Engineer: The surface this nanobody covers is a patch of helices and loops, with aromatic side chains beside acidic ones. It belongs to a CdiI immunity protein domain-containing protein from Streptomyces, possibly just one domain of it.

The target sequence is: MNKQLETFIQTYLNLEQAYDTSGYLRPTLMAFDESYVQQVREGLSQVLAERSLSVEDYERLSDIEFPENESLYDYLQSMYAYLFEDRPAQPAPPE

The starting nanobody is: DVQLQASGGGSVQAGGSLRLSCVASQNISDFIVTGWYRQVPGSQRERVALILRDYIHYAGSVEGRFTISRDNAKNSIYLQMNNLKPEDSAVYYCRADGPVAYWGQGTQVTVSS

Analyst: Numbering runs sequentially along each chain, with no antibody scheme. Every structure and every shift in binding here comes from computation, not measurement. Each candidate is compared with the template, the best design so far.

Engineer: Are I32F, R53G, G98D and P99K together expected to enhance or reduce affinity?

Analyst: Expected to do neither, so the template stays. In CDR1, the new phenylalanine keeps the packing on target Ala31 and Phe32 and adds Asp33, with which Lys99 in CDR3 forms a salt bridge. But binder positions 53 and 98 lose their hydrogen bonds to target Ala31 and Tyr12. Gains and losses may cancel.

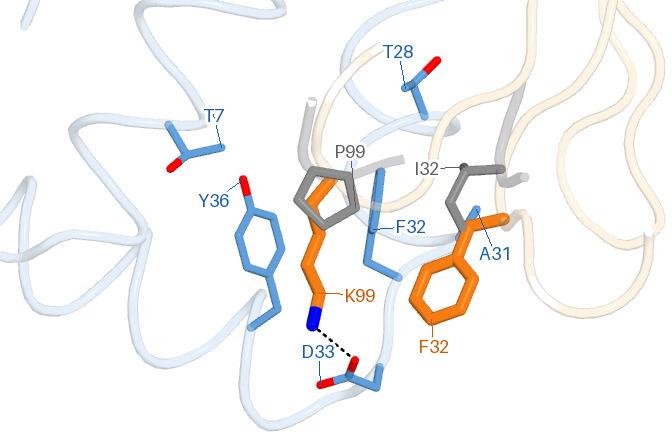
P99K and I32F near target Ala31, Phe32, Asp33 and Tyr36, with old side chains gray, new ones orange and target residues blue. Each close-up shows one of several predicted models, with close polar atoms joined by dashes; the text counts only contacts that most of the models share.

Engineer: Classify the effect of V100L on affinity: enhancing, neutral or detrimental?

Analyst: Detrimental, by prediction. Val100 in CDR3 rests against target Thr7, while the leucine candidate has no reliable docked position. A longer side chain may fit poorly there, but that is a guess.

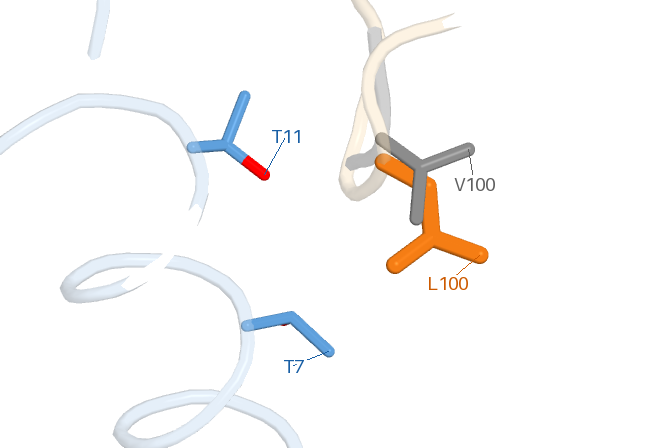
V100L beside target Thr7 and Thr11.

Engineer: If the template acquires H57L, which way does binding move?

Analyst: Sharply upward, the prediction says. His57 in CDR2 only grazes target Ser22, whereas leucine packs on target Tyr24. Covering an aromatic ring with a nonpolar side chain plausibly outweighs the loss of binder Arg47's hydrogen bond to target Gln17. H57L joins the template.

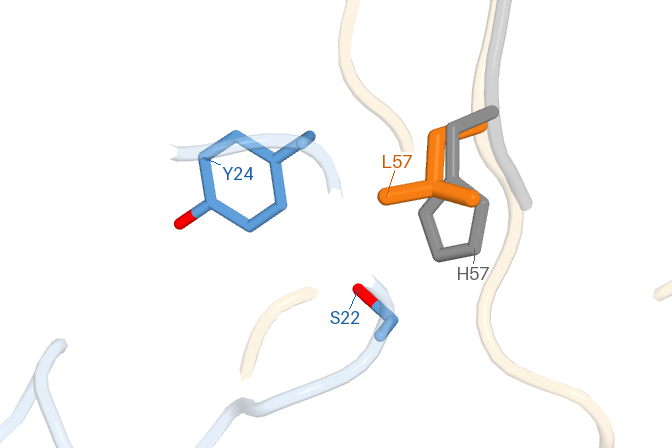
H57L with target Ser22 and Tyr24.

Engineer: Say what G98N does to the interaction.

Analyst: It is predicted to tighten it, and is carried forward. Gly98 in CDR3 makes a backbone hydrogen bond to target Tyr12; asparagine gives that up and merely brushes target Phe32. The benefit seems indirect: binder Val33 shifts from target Thr28 to Phe32, and binder Pro99 gains Thr7. Replacing a flexible glycine may steady the loop.

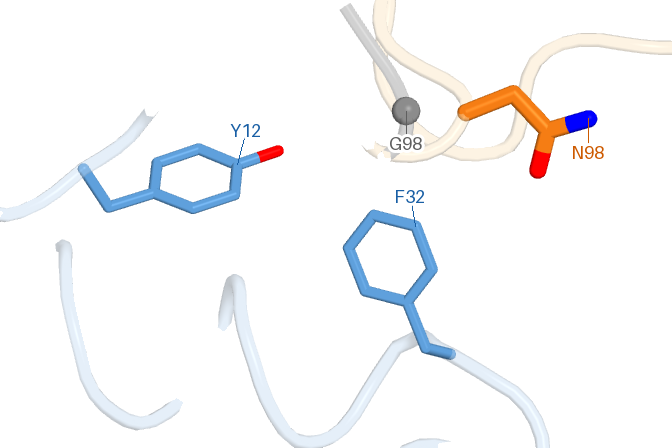
G98N with target Tyr12 and Phe32.

Engineer: Explain briefly how R53L changes binding.

Analyst: It erodes predicted binding severely. Arg53 in CDR2 hydrogen-bonds to the backbone of target Ala31. Leucine packs there but has no side-chain donor, and binder Val33 loses target Phe32. The missing bond may matter, though the earlier candidate containing R53G held level without it.

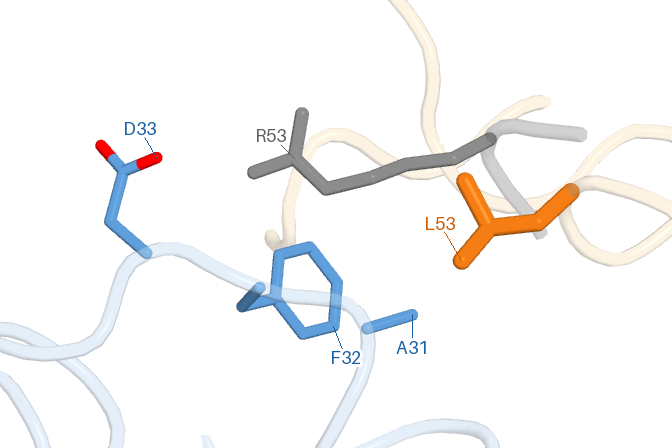
R53L near target Ala31, Phe32 and Asp33.

Engineer: Does D97S reduce affinity for the target?

Analyst: Yes, it reduces predicted affinity. Asp97 in CDR3 both packs on target Tyr12 and hydrogen-bonds to it; the smaller serine keeps only the bond. Binder Pro99 also trades its contacts with target Thr7 and Thr11 for a backbone bond to Tyr12, suggesting that aspartate helps position the loop.

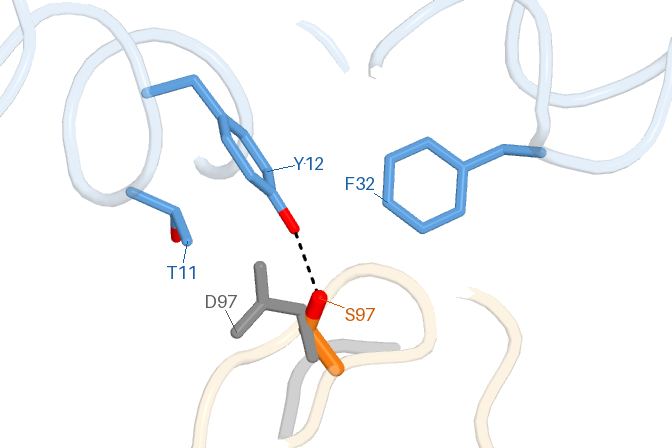
D97S with target Thr11, Tyr12 and Phe32.

Engineer: Are L50I, L52I, R95K and P99R expected to enhance or reduce affinity?

Analyst: Expected to reduce it greatly. In the template, Leu50 covers target Tyr24, Leu52 covers Pro27 and Thr28, Arg95 bonds to Thr11's backbone, and Pro99 sits against Thr7, Phe32 and Tyr36. The candidate has no trustworthy binding mode, and with both CDR2 and CDR3 altered, no single substitution can be blamed.

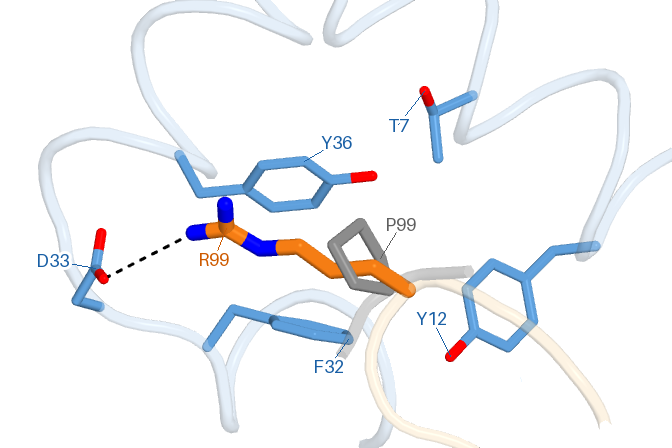
P99R near target Thr7, Tyr12, Phe32, Asp33 and Tyr36.

Engineer: How would you classify R53K, L57R, R95K and A101D together?

Analyst: Strongly detrimental in the prediction, with no dependable arrangement of the complex. Lysines replace the arginines that bond to the backbone of target Ala31 and Thr11. Charges also replace Leu57, on target Tyr24, and Ala101, at the fringe of target Thr11. Any of these could contribute.

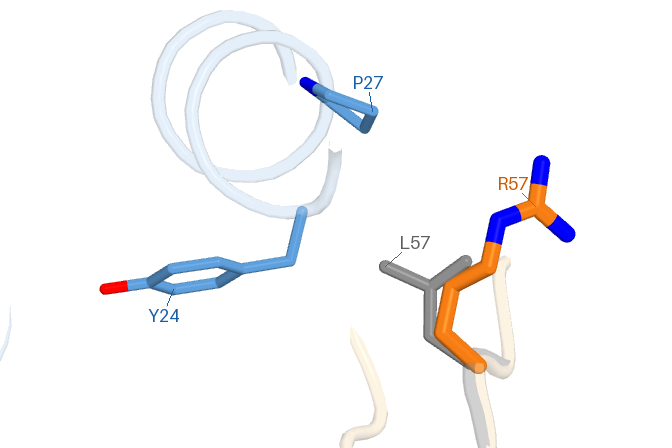
L57R laid onto the template's pose, beside target Tyr24 and Pro27.

Engineer: Suppose the template acquires V100A. Where does binding go?

Analyst: Probably nowhere; the prediction stays flat, and valine remains. Both side chains only skim target Thr7 and Thr11, so trimming this one appears to cost little. Elsewhere, binder Arg53 gains a salt bridge to target Asp33, while binder Tyr37 loses its bond to Gln17 and Asp97 its packing on Tyr12.

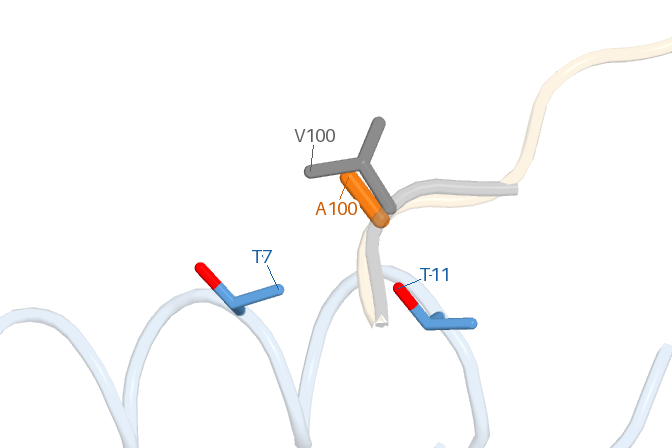
V100A beside target Thr7 and Thr11.

Engineer: What does V33L do to the interaction?

Analyst: It loosens the modelled interaction a great deal. Val33 in CDR1 packs on target Phe32. Leucine loses that contact and makes only glancing ones with target Tyr12 and Thr28. Both residues are hydrophobic, so valine's compact shape is probably what suits the spot.

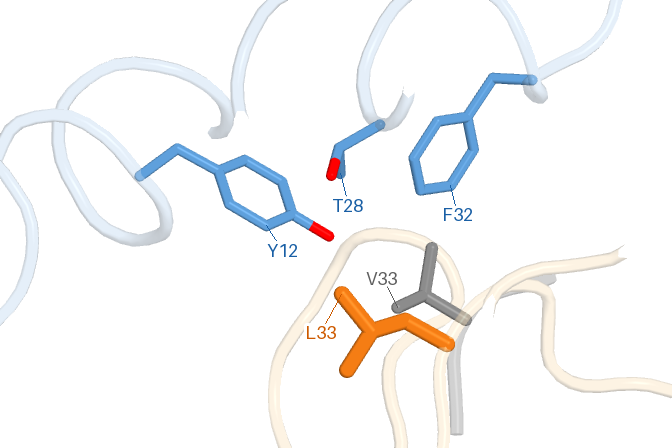
V33L among target Tyr12, Thr28 and Phe32.

Engineer: How does D97R change binding?

Analyst: It badly erodes predicted binding. Asp97's fit against target Tyr12 gives way to a complex that cannot be placed with confidence. Arginine is longer and oppositely charged, and either difference could unsettle CDR3.

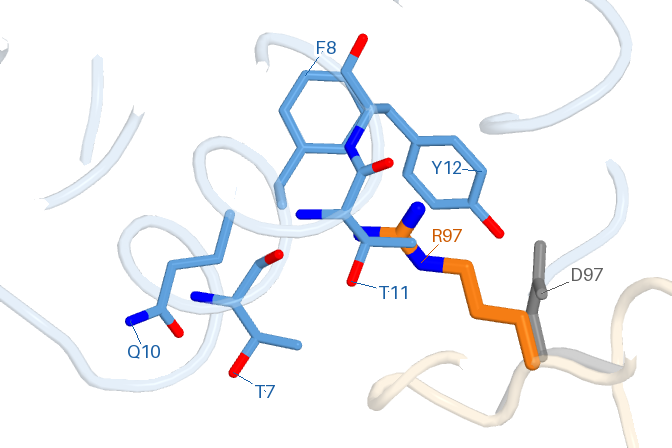
D97R laid onto the template's pose, near target Phe8, Thr11 and Tyr12.

Engineer: Do L52I, R53K, R95Y and P99W reduce affinity?

Analyst: Yes, the computed reduction is large. Trp99 spreads beyond proline's footprint to target residues including Gln4, Phe8, Leu29 and Val40, and Lys53 keeps the bond to target Ala31. However, Ile52 slackens on target Pro27 and Thr28, Tyr95 bonds to Gln17 instead of Thr11, and binder Val33 leaves Phe32. The culprit is unclear, but tryptophan's broad contact does not rescue the combination.

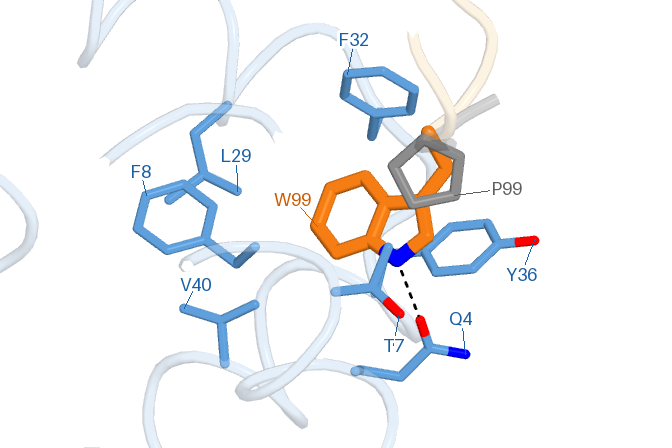
P99W among target Gln4, Thr7, Phe8, Leu29, Phe32, Tyr36 and Val40.

Engineer: Is R95E expected to be affinity-enhancing or affinity-reducing?

Analyst: Expected to be strongly reducing. Arg95 donates a hydrogen bond to target Thr11's backbone; glutamate cannot, and hardly reaches target Gln17. Farther away, the binder's framework residue Arg45 loses its salt bridge to target Glu16. An added negative charge may be unwelcome near this acidic surface.

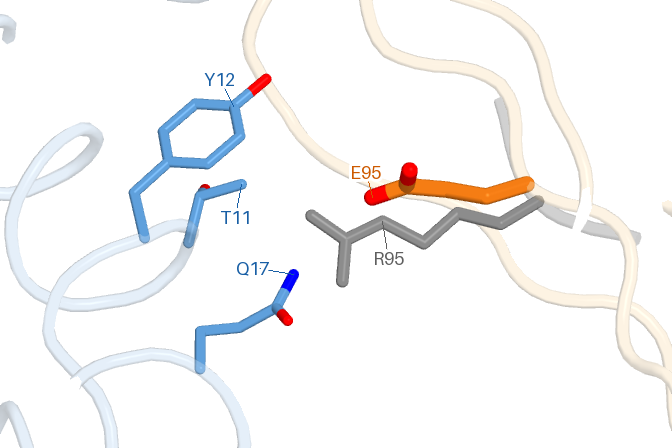
R95E with target Thr11, Tyr12 and Gln17.

Engineer: Classify P99V: enhancing, neutral or detrimental?

Analyst: Predicted to be highly detrimental. Yet valine keeps proline's packing on target Thr7, Phe32 and Tyr36, and its backbone bond to Thr11, so those contacts don't explain the drop. Proline's ring restricts the backbone, which may help shape CDR3.

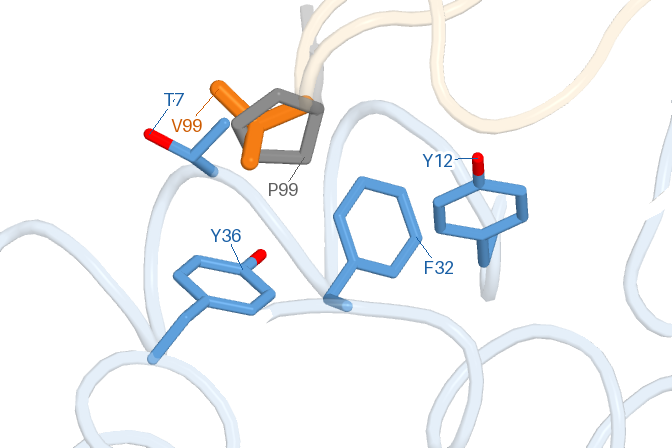
P99V with target Thr7, Tyr12, Phe32 and Tyr36.

Engineer: If the template acquires I32P, L52I, Y55L and V100P, which way does binding move?

Analyst: Upward, most likely, and all of them enter the template. Leu55 in CDR2 packs on target Pro27, which tyrosine only brushed, while Ile52 keeps Pro27 but releases Thr28. Pro32 retains target Ala31 and Phe32, and Pro100 stays peripheral. Binder Val33 gains target Thr28 and Asp97 gains Phe32, although Arg95 and Pro99 lose their bonds to Thr11, and Pro99 leaves Thr7. Closer nonpolar packing or stiffer loops could explain it, but the credit belongs to the group.

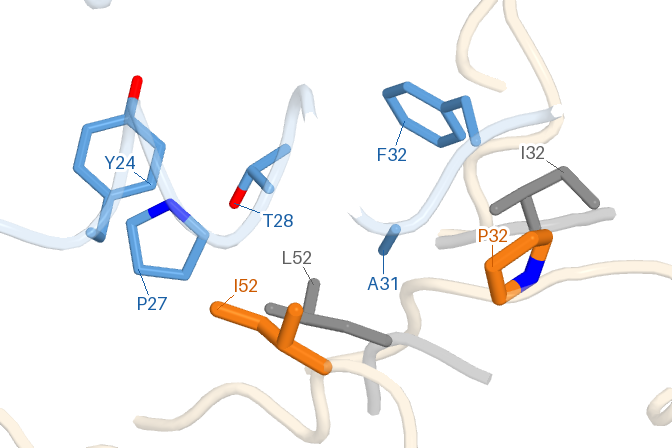
L52I and I32P with target Tyr24, Pro27, Thr28, Ala31 and Phe32.

Engineer: Say what P99A does to the interaction.

Analyst: It loosens it, according to the prediction. Alanine touches target Phe32 and Tyr36 just as proline does, so the contacts offer no explanation. Losing the ring's restraint on the backbone is again a plausible cost.

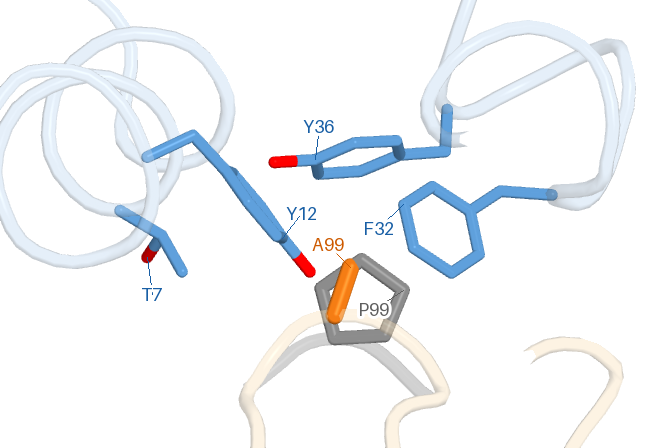
P99A near target Thr7, Tyr12, Phe32 and Tyr36.

Engineer: How does N98I change binding?

Analyst: It leaves predicted binding about as is, so asparagine stays. Asn98 scarcely meets target Phe32, and isoleucine makes no lasting contact at all. That such different side chains fare alike suggests the earlier gain came from replacing glycine.

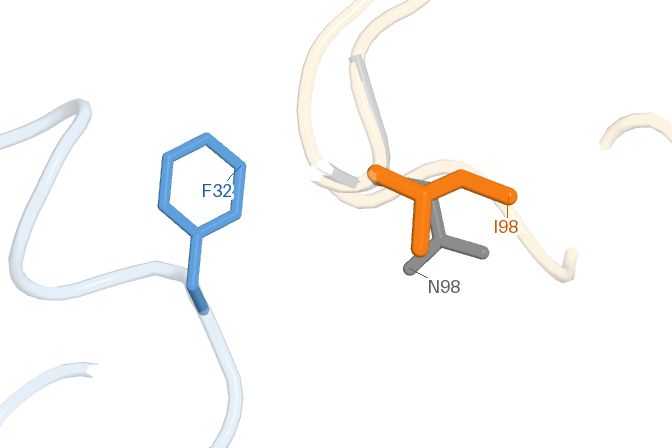
N98I with target Phe32.

Engineer: Does P99F reduce affinity?

Analyst: Yes, in the prediction it does. Phenylalanine keeps proline's contacts with target Phe32 and Tyr36 and adds Gln4, Thr7, Phe8, Tyr12 and Val40. The wider footprint apparently fails to make up for losing proline's shape.

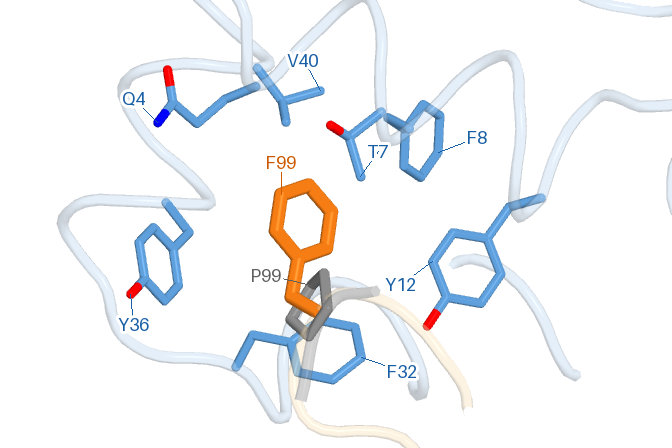
P99F among target Gln4, Thr7, Phe8, Tyr12, Phe32, Tyr36 and Val40.

Engineer: Is V33W expected to enhance or reduce affinity?

Analyst: Expected to reduce it, so valine stays. Tryptophan preserves the packing on target Thr28 and Phe32 and even adds a hydrogen bond to Thr28. Contacts alone don't account for the loss; as with leucine, the larger side chain may be hard to accommodate.

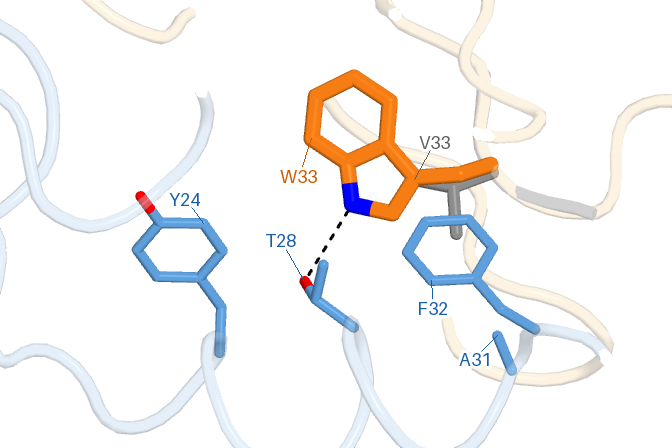
V33W with target Tyr24, Thr28, Ala31 and Phe32.

Engineer: Which design comes out best overall?

Analyst: The one carrying H57L, G98N, I32P, L52I, Y55L and V100P. It is predicted to bind far better than the start, with a confidently modelled interface.

Its sequence is: DVQLQASGGGSVQAGGSLRLSCVASQNISDFPVTGWYRQVPGSQRERVALIIRDLILYAGSVEGRFTISRDNAKNSIYLQMNNLKPEDSAVYYCRADNPPAYWGQGTQVTVSS

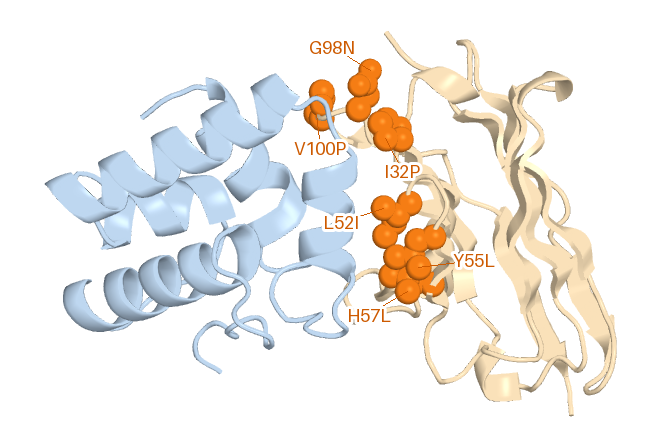
The whole final complex, with the target pale blue, the binder pale orange and side chains that differ from the start as orange spheres.

Engineer: What does this target want from a binder?

Analyst: The predictions favor aliphatic side chains over target Tyr24 and Pro27, supplied by binder Leu50, Ile52, Leu55 and Leu57, with the clearest evidence for Leu57. Around target Phe32 they favor compact residues: binder Pro32, Val33 and Pro99, the last also touching target Tyr36.

Among polar residues, they favor binder Asp97 against target Tyr12, Arg53 at Ala31's backbone, and arginine over glutamate at binder position 95, even though its bond to Thr11 is absent from the final design. The framework contributes too, with Arg45 and Arg47 pairing with target Glu16 and Asp20 and Tyr37 bonding to Gln17, though none is tested by substitution.

Binder position 98 accepts asparagine or isoleucine, and position 100 tolerates small residues. The predictions argue against enlarging Val33, putting leucine at 53 or 100, shrinking Asp97 or reversing its charge, and replacing Pro99 on its own, even with a side chain that touches more of the target.